A phenylalanine on a loop, flanked by a leucine and several acidic residues, marks this binding site on a DUF3906 domain-containing protein from Bacillales. An 81-residue minibinder meets it with two helices, the second of which also reaches across the target's neighbouring strands.

Target sequence: MQRYLFEYKILPTGETSEFSHVAASEEEARQSIKERVADLEFVEPEEVEIGTLLRTLDASKQYYECEGCT

Starting binder: SNSPAFQAKVKIVTRKVQIIMRAEVHRRLAAAGITDPFEEQDFRMEQVAEVKKKAAAIVQAVGREDGASLEQSREVLRRVS

Predicted starting complex, target first:
């Protein structure tokens, strides 16, 4: 399991941001992120374009360091 | 209800509400001054949930402004909640 950080684009506005997801593979993360970002941005999944993989992180380190902070 | 005109109004109002809700979350994020991307993500997810609690009021205001029927506003609320 690793944490995958992706860039995404909201097609109607052209706005971009990033979102991370812990998954067993990059492909699993890429598919899961689309629906999660749609919820986060108040848009339909079809309006989300998942783009470049920016980082792959050790989920255990990143998970423990940040989950409790916010 | 299922007419093209009904659905067109629902889509327009839904989009306006979504833009308002997203803008509010963005405003809250900007005010928080968070630079860590994982902390930012957690904060955004939390604020999405908080802003959805205000959805009924937002839908009512936009629907009234755009001339949406009660049935149209109920459908919009279902989509943004």
């Amino acid at each position: 399991m690793q944490r995958y950080l992706f860039e995404y684009k909201i097609l109607p506005t052209g706005e971009t941001s990033e979102f991370s997801h812990v998954a067993a593979s990059e492909e699993e993360a890429r598919q899961s992120i689309k629906e999660r970002v749609a919820d986060l941005e108040f848009v339909e999944p079809e309006e989300v374009e998942i783009g470049t993989l920016l980082r792959t992180l050790d989920a255990s380190k990143q998970y423990y360091e940040c989950e409790g902070c916010t | 209800s299922n007419s093209p005109a009904f659905q067109a109004k629902v889509k327009i109002v839904t989009r306006k509400v979504q833009i308002i809700m997203r803008a509010e979350v963005h405003r809250r994020l900007a005010a928080a001054g968070i630079t860590d991307p994982f902390e930012e993500q957690d904060f955004r997810m939390e604020q999405v949930a908080e802003v959805k609690k205000k959805a009924a009021a937002i839908v009512q205001a936009v629907g009234r402004e755009d001339g949406a029927s009660l049935e149209q506003s109920r459908e919009v609320l279902r989509r943004v909640s």

All structures and changes in binding described here are computed, and none has been checked by experiment. Mutations are always in the binder, and each variant is compared with the parent sequence, the best design up to that point.

The first variant combines Arg15Tyr and Val48Glu. Arg15, in helix 1, forms a salt bridge with target Glu47, while Val48, in helix 2, rests against target Leu40 and the loop phenylalanine, Phe42. The variant ranks far lower, and no reliable complex emerges. Both the lost salt bridge and a charge facing hydrophobic residues could contribute.

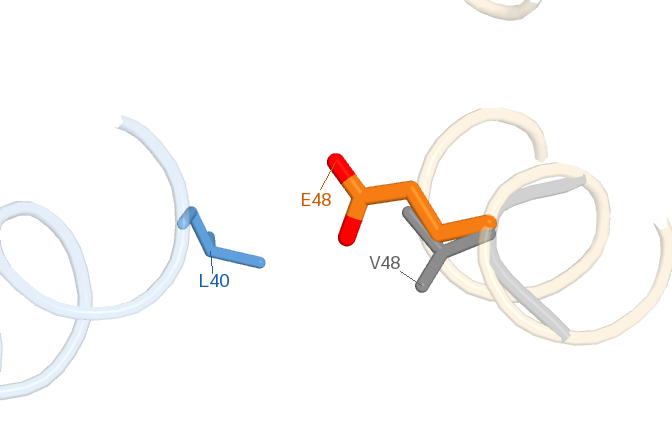
Val48Glu near target Leu40, with the parent overlaid on the variant's pose, the old side chain gray, the new one orange and the target blue. Throughout, dashed lines are the polar contacts of just the one model drawn; the text counts only contacts that most of the models share.

Glu39Lys and Gln41Asn both lie in helix 2. Glu39 has no steady partner, whereas Gln41 lies against target Phe19 and Ser20 and hydrogen-bonds to that serine's backbone and side chain. Predicted affinity decreases. Lys39 only grazes target Glu67, and Asn41 only grazes Phe19, suggesting that the shorter amide cannot reach the serine.

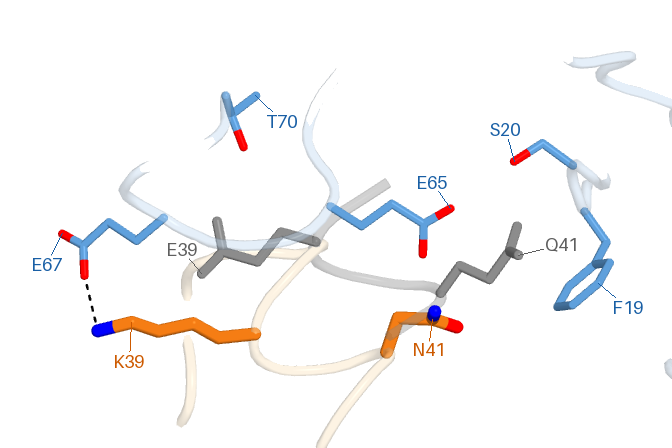
Gln41Asn and Glu39Lys with target Phe19, Ser20 and Glu67.

Gln41His alone puts a ring where the glutamine meets target Phe19 and Ser20. The predicted effect is negative. The binder shifts, with His41 against target Cys66, near the C terminus. Binder Gln18 gains a hydrogen bond to target Glu44, but binder Phe38 leaves target Arg3, Ser20 and Leu57. The glutamine probably helps position this end of helix 2.

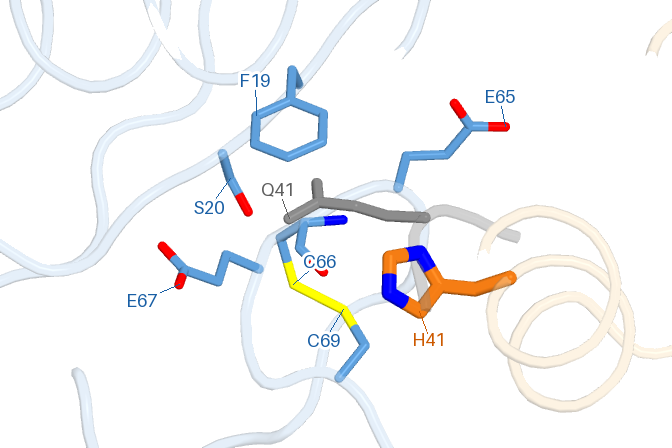
Gln41His with target Phe19, Ser20 and Cys66.

Val48Asp changes only the valine touching target Leu40 and Phe42. This variant is predicted to bind far more weakly, and its placement becomes uncertain. Burying a carboxylate against nonpolar side chains is the likely cost, which would also fit the earlier glutamate at this position.

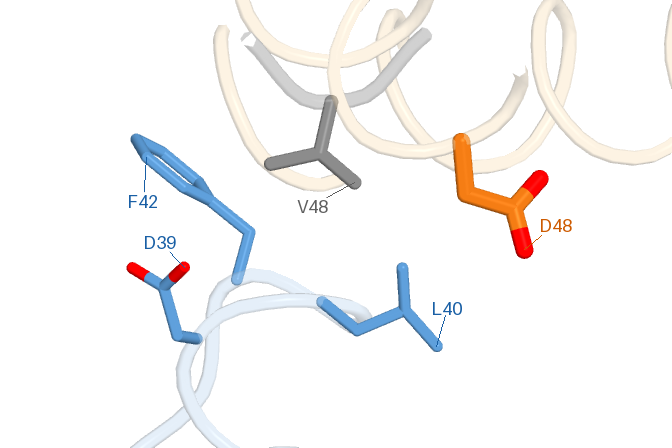
Val48Asp with target Asp39, Leu40 and Phe42.

Arg44Tyr comes with Ala56Pro, both in helix 2. Arg44 hydrogen-bonds to target Tyr8 and Ser17, leans on Leu40 and forms a salt bridge with Glu41; Ala56 has no steady contact. The pair ranks lower. Tyr44 still touches Leu40 and hydrogen-bonds to Glu41, while Pro56 stays off the target. The cost could come from lost polar contacts or from proline disturbing the helix.

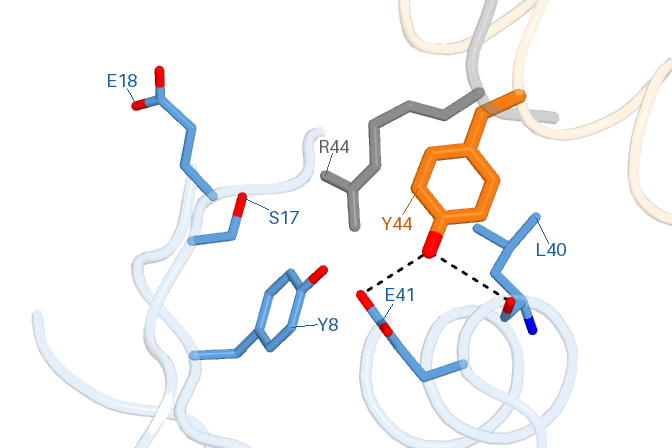
Arg44Tyr with target Tyr8, Ser17, Leu40 and Glu41.

Gln41Leu offers target Phe19 and Ser20 a nonpolar side chain in place of the glutamine's amide. It is predicted to be harmful. Leu41 finds no lasting contact, the binder moves, and its Phe38 again loses the strands. Similar bulk seems insufficient without the hydrogen bonds.

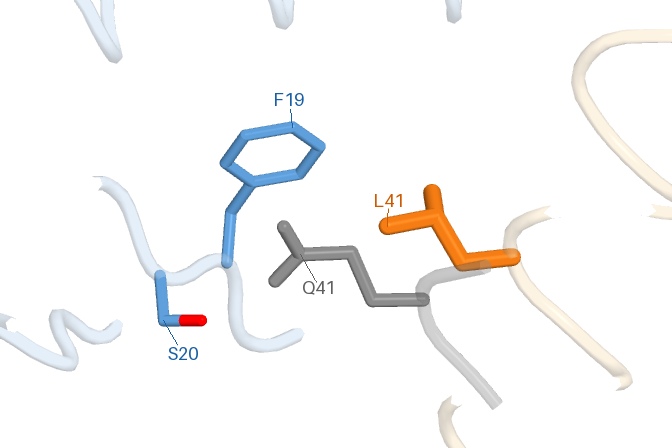
Gln41Leu with target Phe19 and Ser20.

Arg44Glu reverses the charge of the residue contacting target Tyr8, Ser17, Leu40 and Glu41. Predicted affinity decreases. Binder Glu44 retains only target Leu40, and binder Phe38 slips off target Ser20. Repulsion from target Glu41, formerly a salt-bridge partner, is a likely cause.

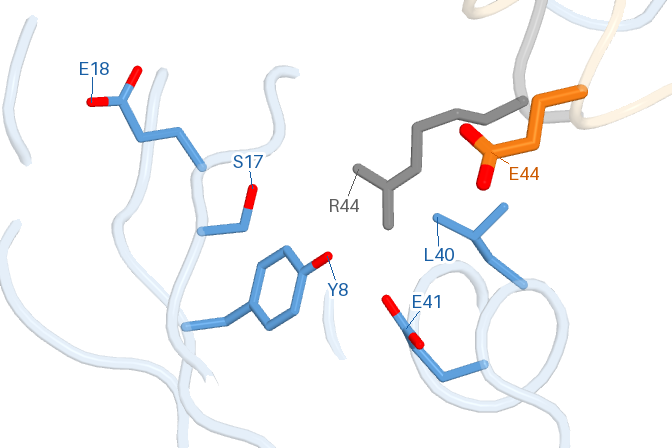
Arg44Glu with target Tyr8, Ser17, Leu40 and Glu41.

Asp42Arg reverses another charge in helix 2, at a position with no steady target contact. Predicted affinity increases greatly, and this variant becomes the parent sequence. Arg42 has no steady partner either, although binder His26 gains a hydrogen bond to target Glu41. The contacts do not readily explain so large a gain; a more positive binder may simply suit this acidic target.

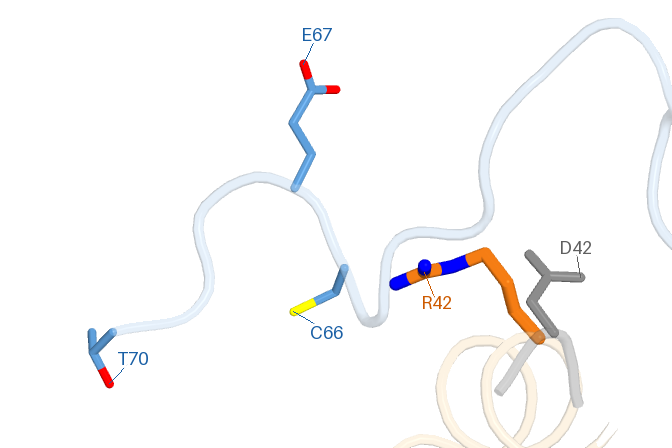
Asp42Arg with target Cys66, Glu67 and Thr70.

Val25Pro replaces a helix 1 residue that sits against target Phe42. The predicted effect is strongly negative, with no dependable binding arrangement. Proline lacks the backbone NH needed for helical hydrogen bonding, so it probably distorts the helix beside the phenylalanine.

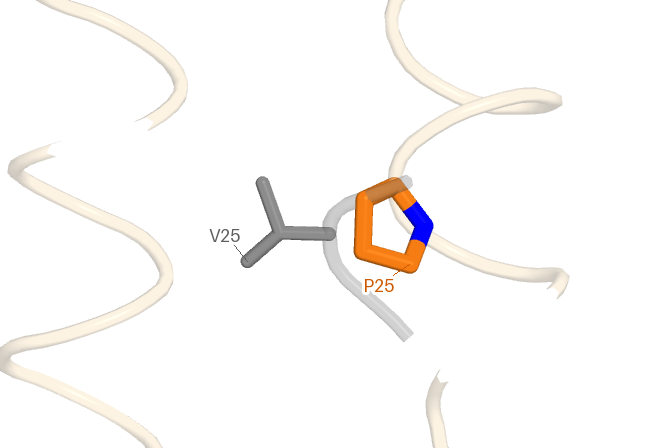
Val25Pro, with the parent overlaid on the variant's pose.

Phe38Leu and Gln41Met alter neighbours facing the strands: Phe38 covers target Arg3, Ser20 and Leu57, and Gln41 engages Phe19 and Ser20. The variant is predicted to bind more weakly. Leu38 now touches target Cys66 and Met41 touches Leu40, while binder Arg22 and His26 lose hydrogen bonds to target Glu41. Methionine cannot reproduce the amide's bonds, though losing the aromatic ring may also matter.

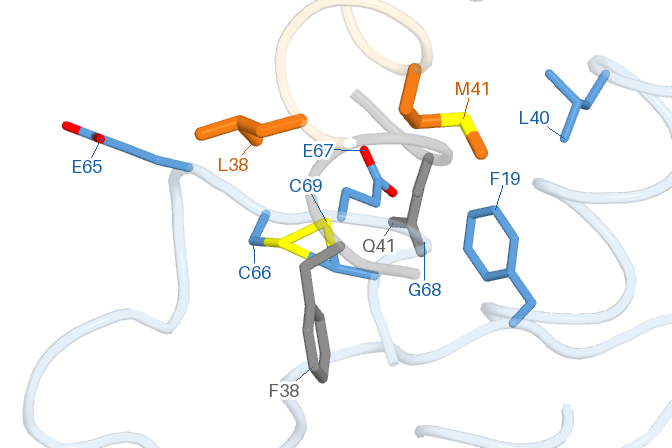
Gln41Met and Phe38Leu with target Phe19, Leu40 and Cys66.

Gln41Val is paired with Arg44Leu. In this parent, Gln41 still holds target Phe19 and Ser20, and Arg44 contacts Tyr8, Leu40 and Glu41. The combination ranks far lower. The binder shifts, bringing Val41 against target Cys66 and Cys69 and leaving Leu44 without a steady partner. Binder Arg22 and His26 again lose their hydrogen bonds to target Glu41. The movement resembles that of other Gln41 replacements, but this variant cannot separate the two mutations.

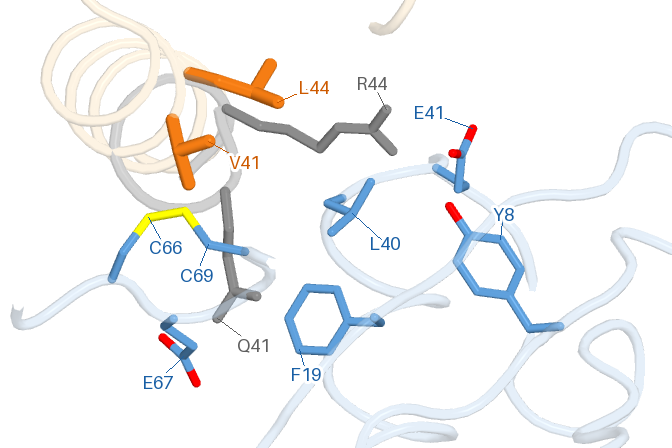
Gln41Val and Arg44Leu with target Phe19, Leu40, Cys66 and Cys69.

Arg22Lys and Phe38Trp each preserve their chemical class. Arg22, in helix 1, forms salt bridges with target Glu15 and Glu41, hydrogen-bonds to the Glu41 backbone and lies along Glu41 and Phe42. Phe38 rests on target Arg3, Ser20 and Leu57. Together the mutations are predicted to be harmful. Both new residues keep those partners, but Lys22 lacks the backbone bond. Also lost are the bonds from binder His26 to target Glu41 and from binder Arg44 to target Tyr8, along with binder Gln41's packing against Ser20. Exact shape appears to matter beyond charge or aromatic character.

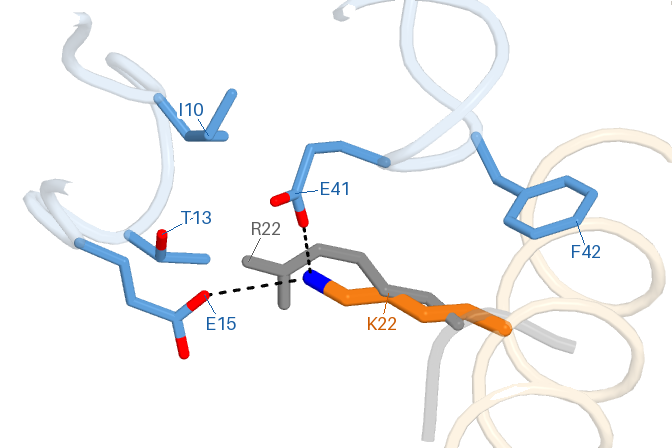
Arg22Lys with target Glu15, Glu41 and Phe42.

Arg22Asp and Val25Ala change the arginine bridging target Glu15 and Glu41 and the valine beside target Phe42. Predicted affinity decreases sharply, and the binder cannot be placed with confidence. Aspartate would plausibly repel the glutamates, while alanine would cover less of the ring.

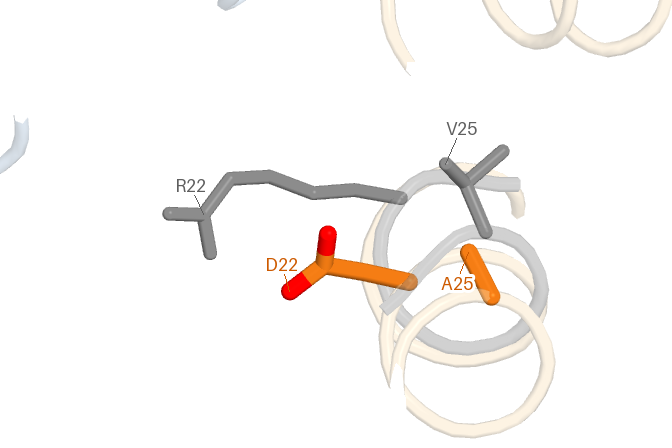
Arg22Asp and Val25Ala, with the parent overlaid on the variant's pose.

Gln18Glu and Lys52Tyr affect residues that touch target Phe42 from helix 1 and helix 2 respectively; Lys52 also forms a salt bridge with target Asp39. This variant is predicted to bind much more weakly. No trustworthy structure shows why, but both mutations make the binder more negative near an acidic surface.

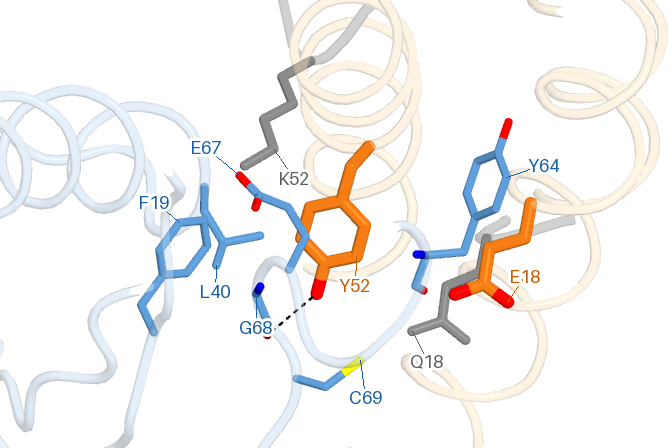
Lys52Tyr and Gln18Glu in an overlay of parent and variant, with target Phe19, Leu40 and Tyr64.

Gln18Val accompanies Gln41His, replacing the glutamine on target Phe42 and the one on Phe19 and Ser20. The result ranks far lower and has no well-defined pose. Histidine alone was already unfavourable in the earlier parent, and valine, a poorer helix former than glutamine, may add to the cost.

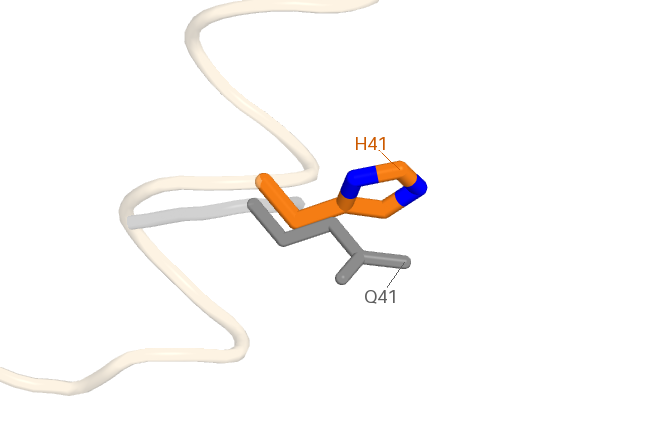
Gln41His, with the parent overlaid on the variant's pose.

Pro37His changes a proline early in helix 2 that only brushes target Glu18. It is predicted to be harmless, ranking about level with the parent, and is not carried forward. His37 lies against target Leu5 and Glu18 and hydrogen-bonds to the latter, while binder Gln41 loses its packing against target Ser20. The gain and loss may roughly cancel.

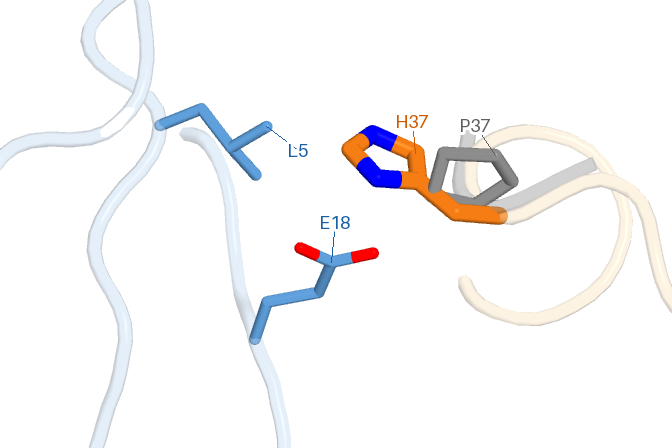
Pro37His with target Leu5 and Glu18.

Gln41Phe and Lys52Thr exchange the amide bonded to target Ser20 and the lysine contacting target Asp39 and Phe42. The predicted effect is strongly negative, and the contacts cannot be reliably assigned. Either region could suffer, since phenylalanine cannot supply the hydrogen bonds and threonine has neither lysine's reach nor its charge.

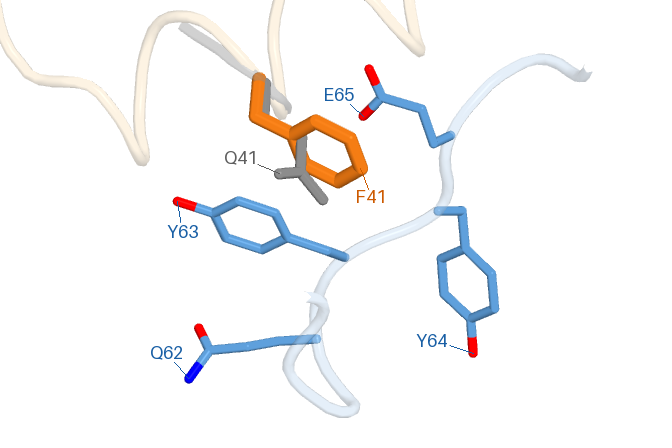
Gln41Phe in an overlay of parent and variant, with target Gln62, Tyr63, Tyr64 and Glu65.

Arg44Leu now appears alone, replacing the arginine that contacts target Tyr8, Leu40 and Glu41. This variant is predicted to bind more tightly and becomes the parent sequence. Leu44 keeps the contact with target Leu40 and makes no new ones, so the contacts alone do not explain the gain. A compact, helix-friendly nonpolar residue may fit there without the cost of shielding a polar group from water. Its earlier poor showing with Gln41Val therefore probably depends on the change at position 41.

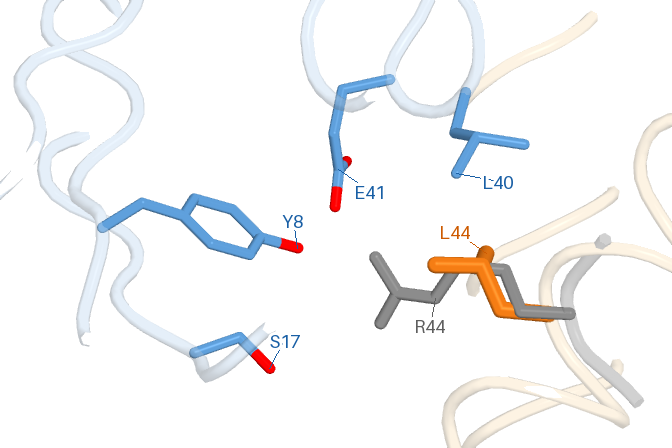
Arg44Leu with target Tyr8, Ser17, Leu40 and Glu41.

Met21Leu and Glu40Arg change a helix 1 methionine resting on target Phe42 and a helix 2 glutamate in faint contact with target Ser17. The pair is predicted to be helpful, and both are kept. Leu21 stays against Phe42, and Arg40 hydrogen-bonds to Ser17. Binder Gln18 also gains a hydrogen bond to target Glu44, and binder Pro37 settles against target Leu5 and Glu18. Leucine's fit, the new bonds or the added positive charge could each contribute.

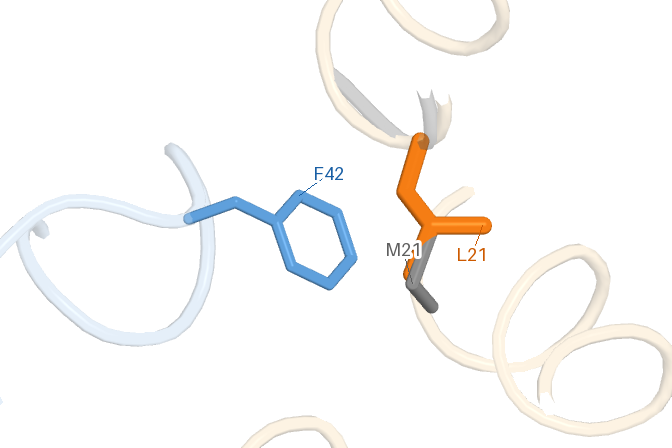
Met21Leu with target Phe42.

This last variant is the best overall. It carries Met21Leu, Glu40Arg, Asp42Arg and Arg44Leu, ranks far higher than the starting binder and has a confidently predicted interface.

Final binder: SNSPAFQAKVKIVTRKVQIILRAEVHRRLAAAGITDPFERQRFLMEQVAEVKKKAAAIVQAVGREDGASLEQSREVLRRVS

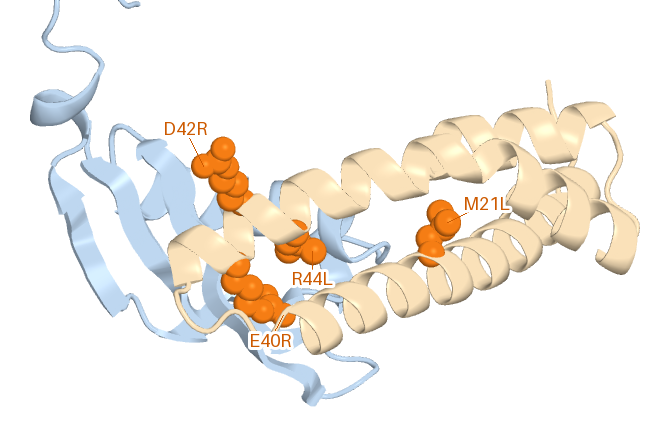
The whole final complex, with the target pale blue, the binder pale orange and the side chains that differ from the start as orange spheres.

The predictions favour a binder that surrounds target Leu40 and Phe42 with nonpolar side chains, here Leu21, Val25, Leu44, Met45, Val48 and Val51. Around that patch they favour positive or hydrogen-bonding partners for the target's acidic residues: binder Arg22 for Glu15 and Glu41, His26 for Glu41, Lys52 for Asp39, Arg15 for Glu47 and Gln18 for Glu44. On the strands, binder Phe38 supplies an aromatic surface, Arg40 reaches target Ser17, and Gln41 hydrogen-bonds to target Ser20. Arginine is also preferred to aspartate at binder position 42, even without a steady contact.

The changes the predictions disfavour most clearly are an acidic residue at binder position 44 or 48, a proline at position 25, and replacement of Gln41, since every variant lacking that glutamine ranks lower.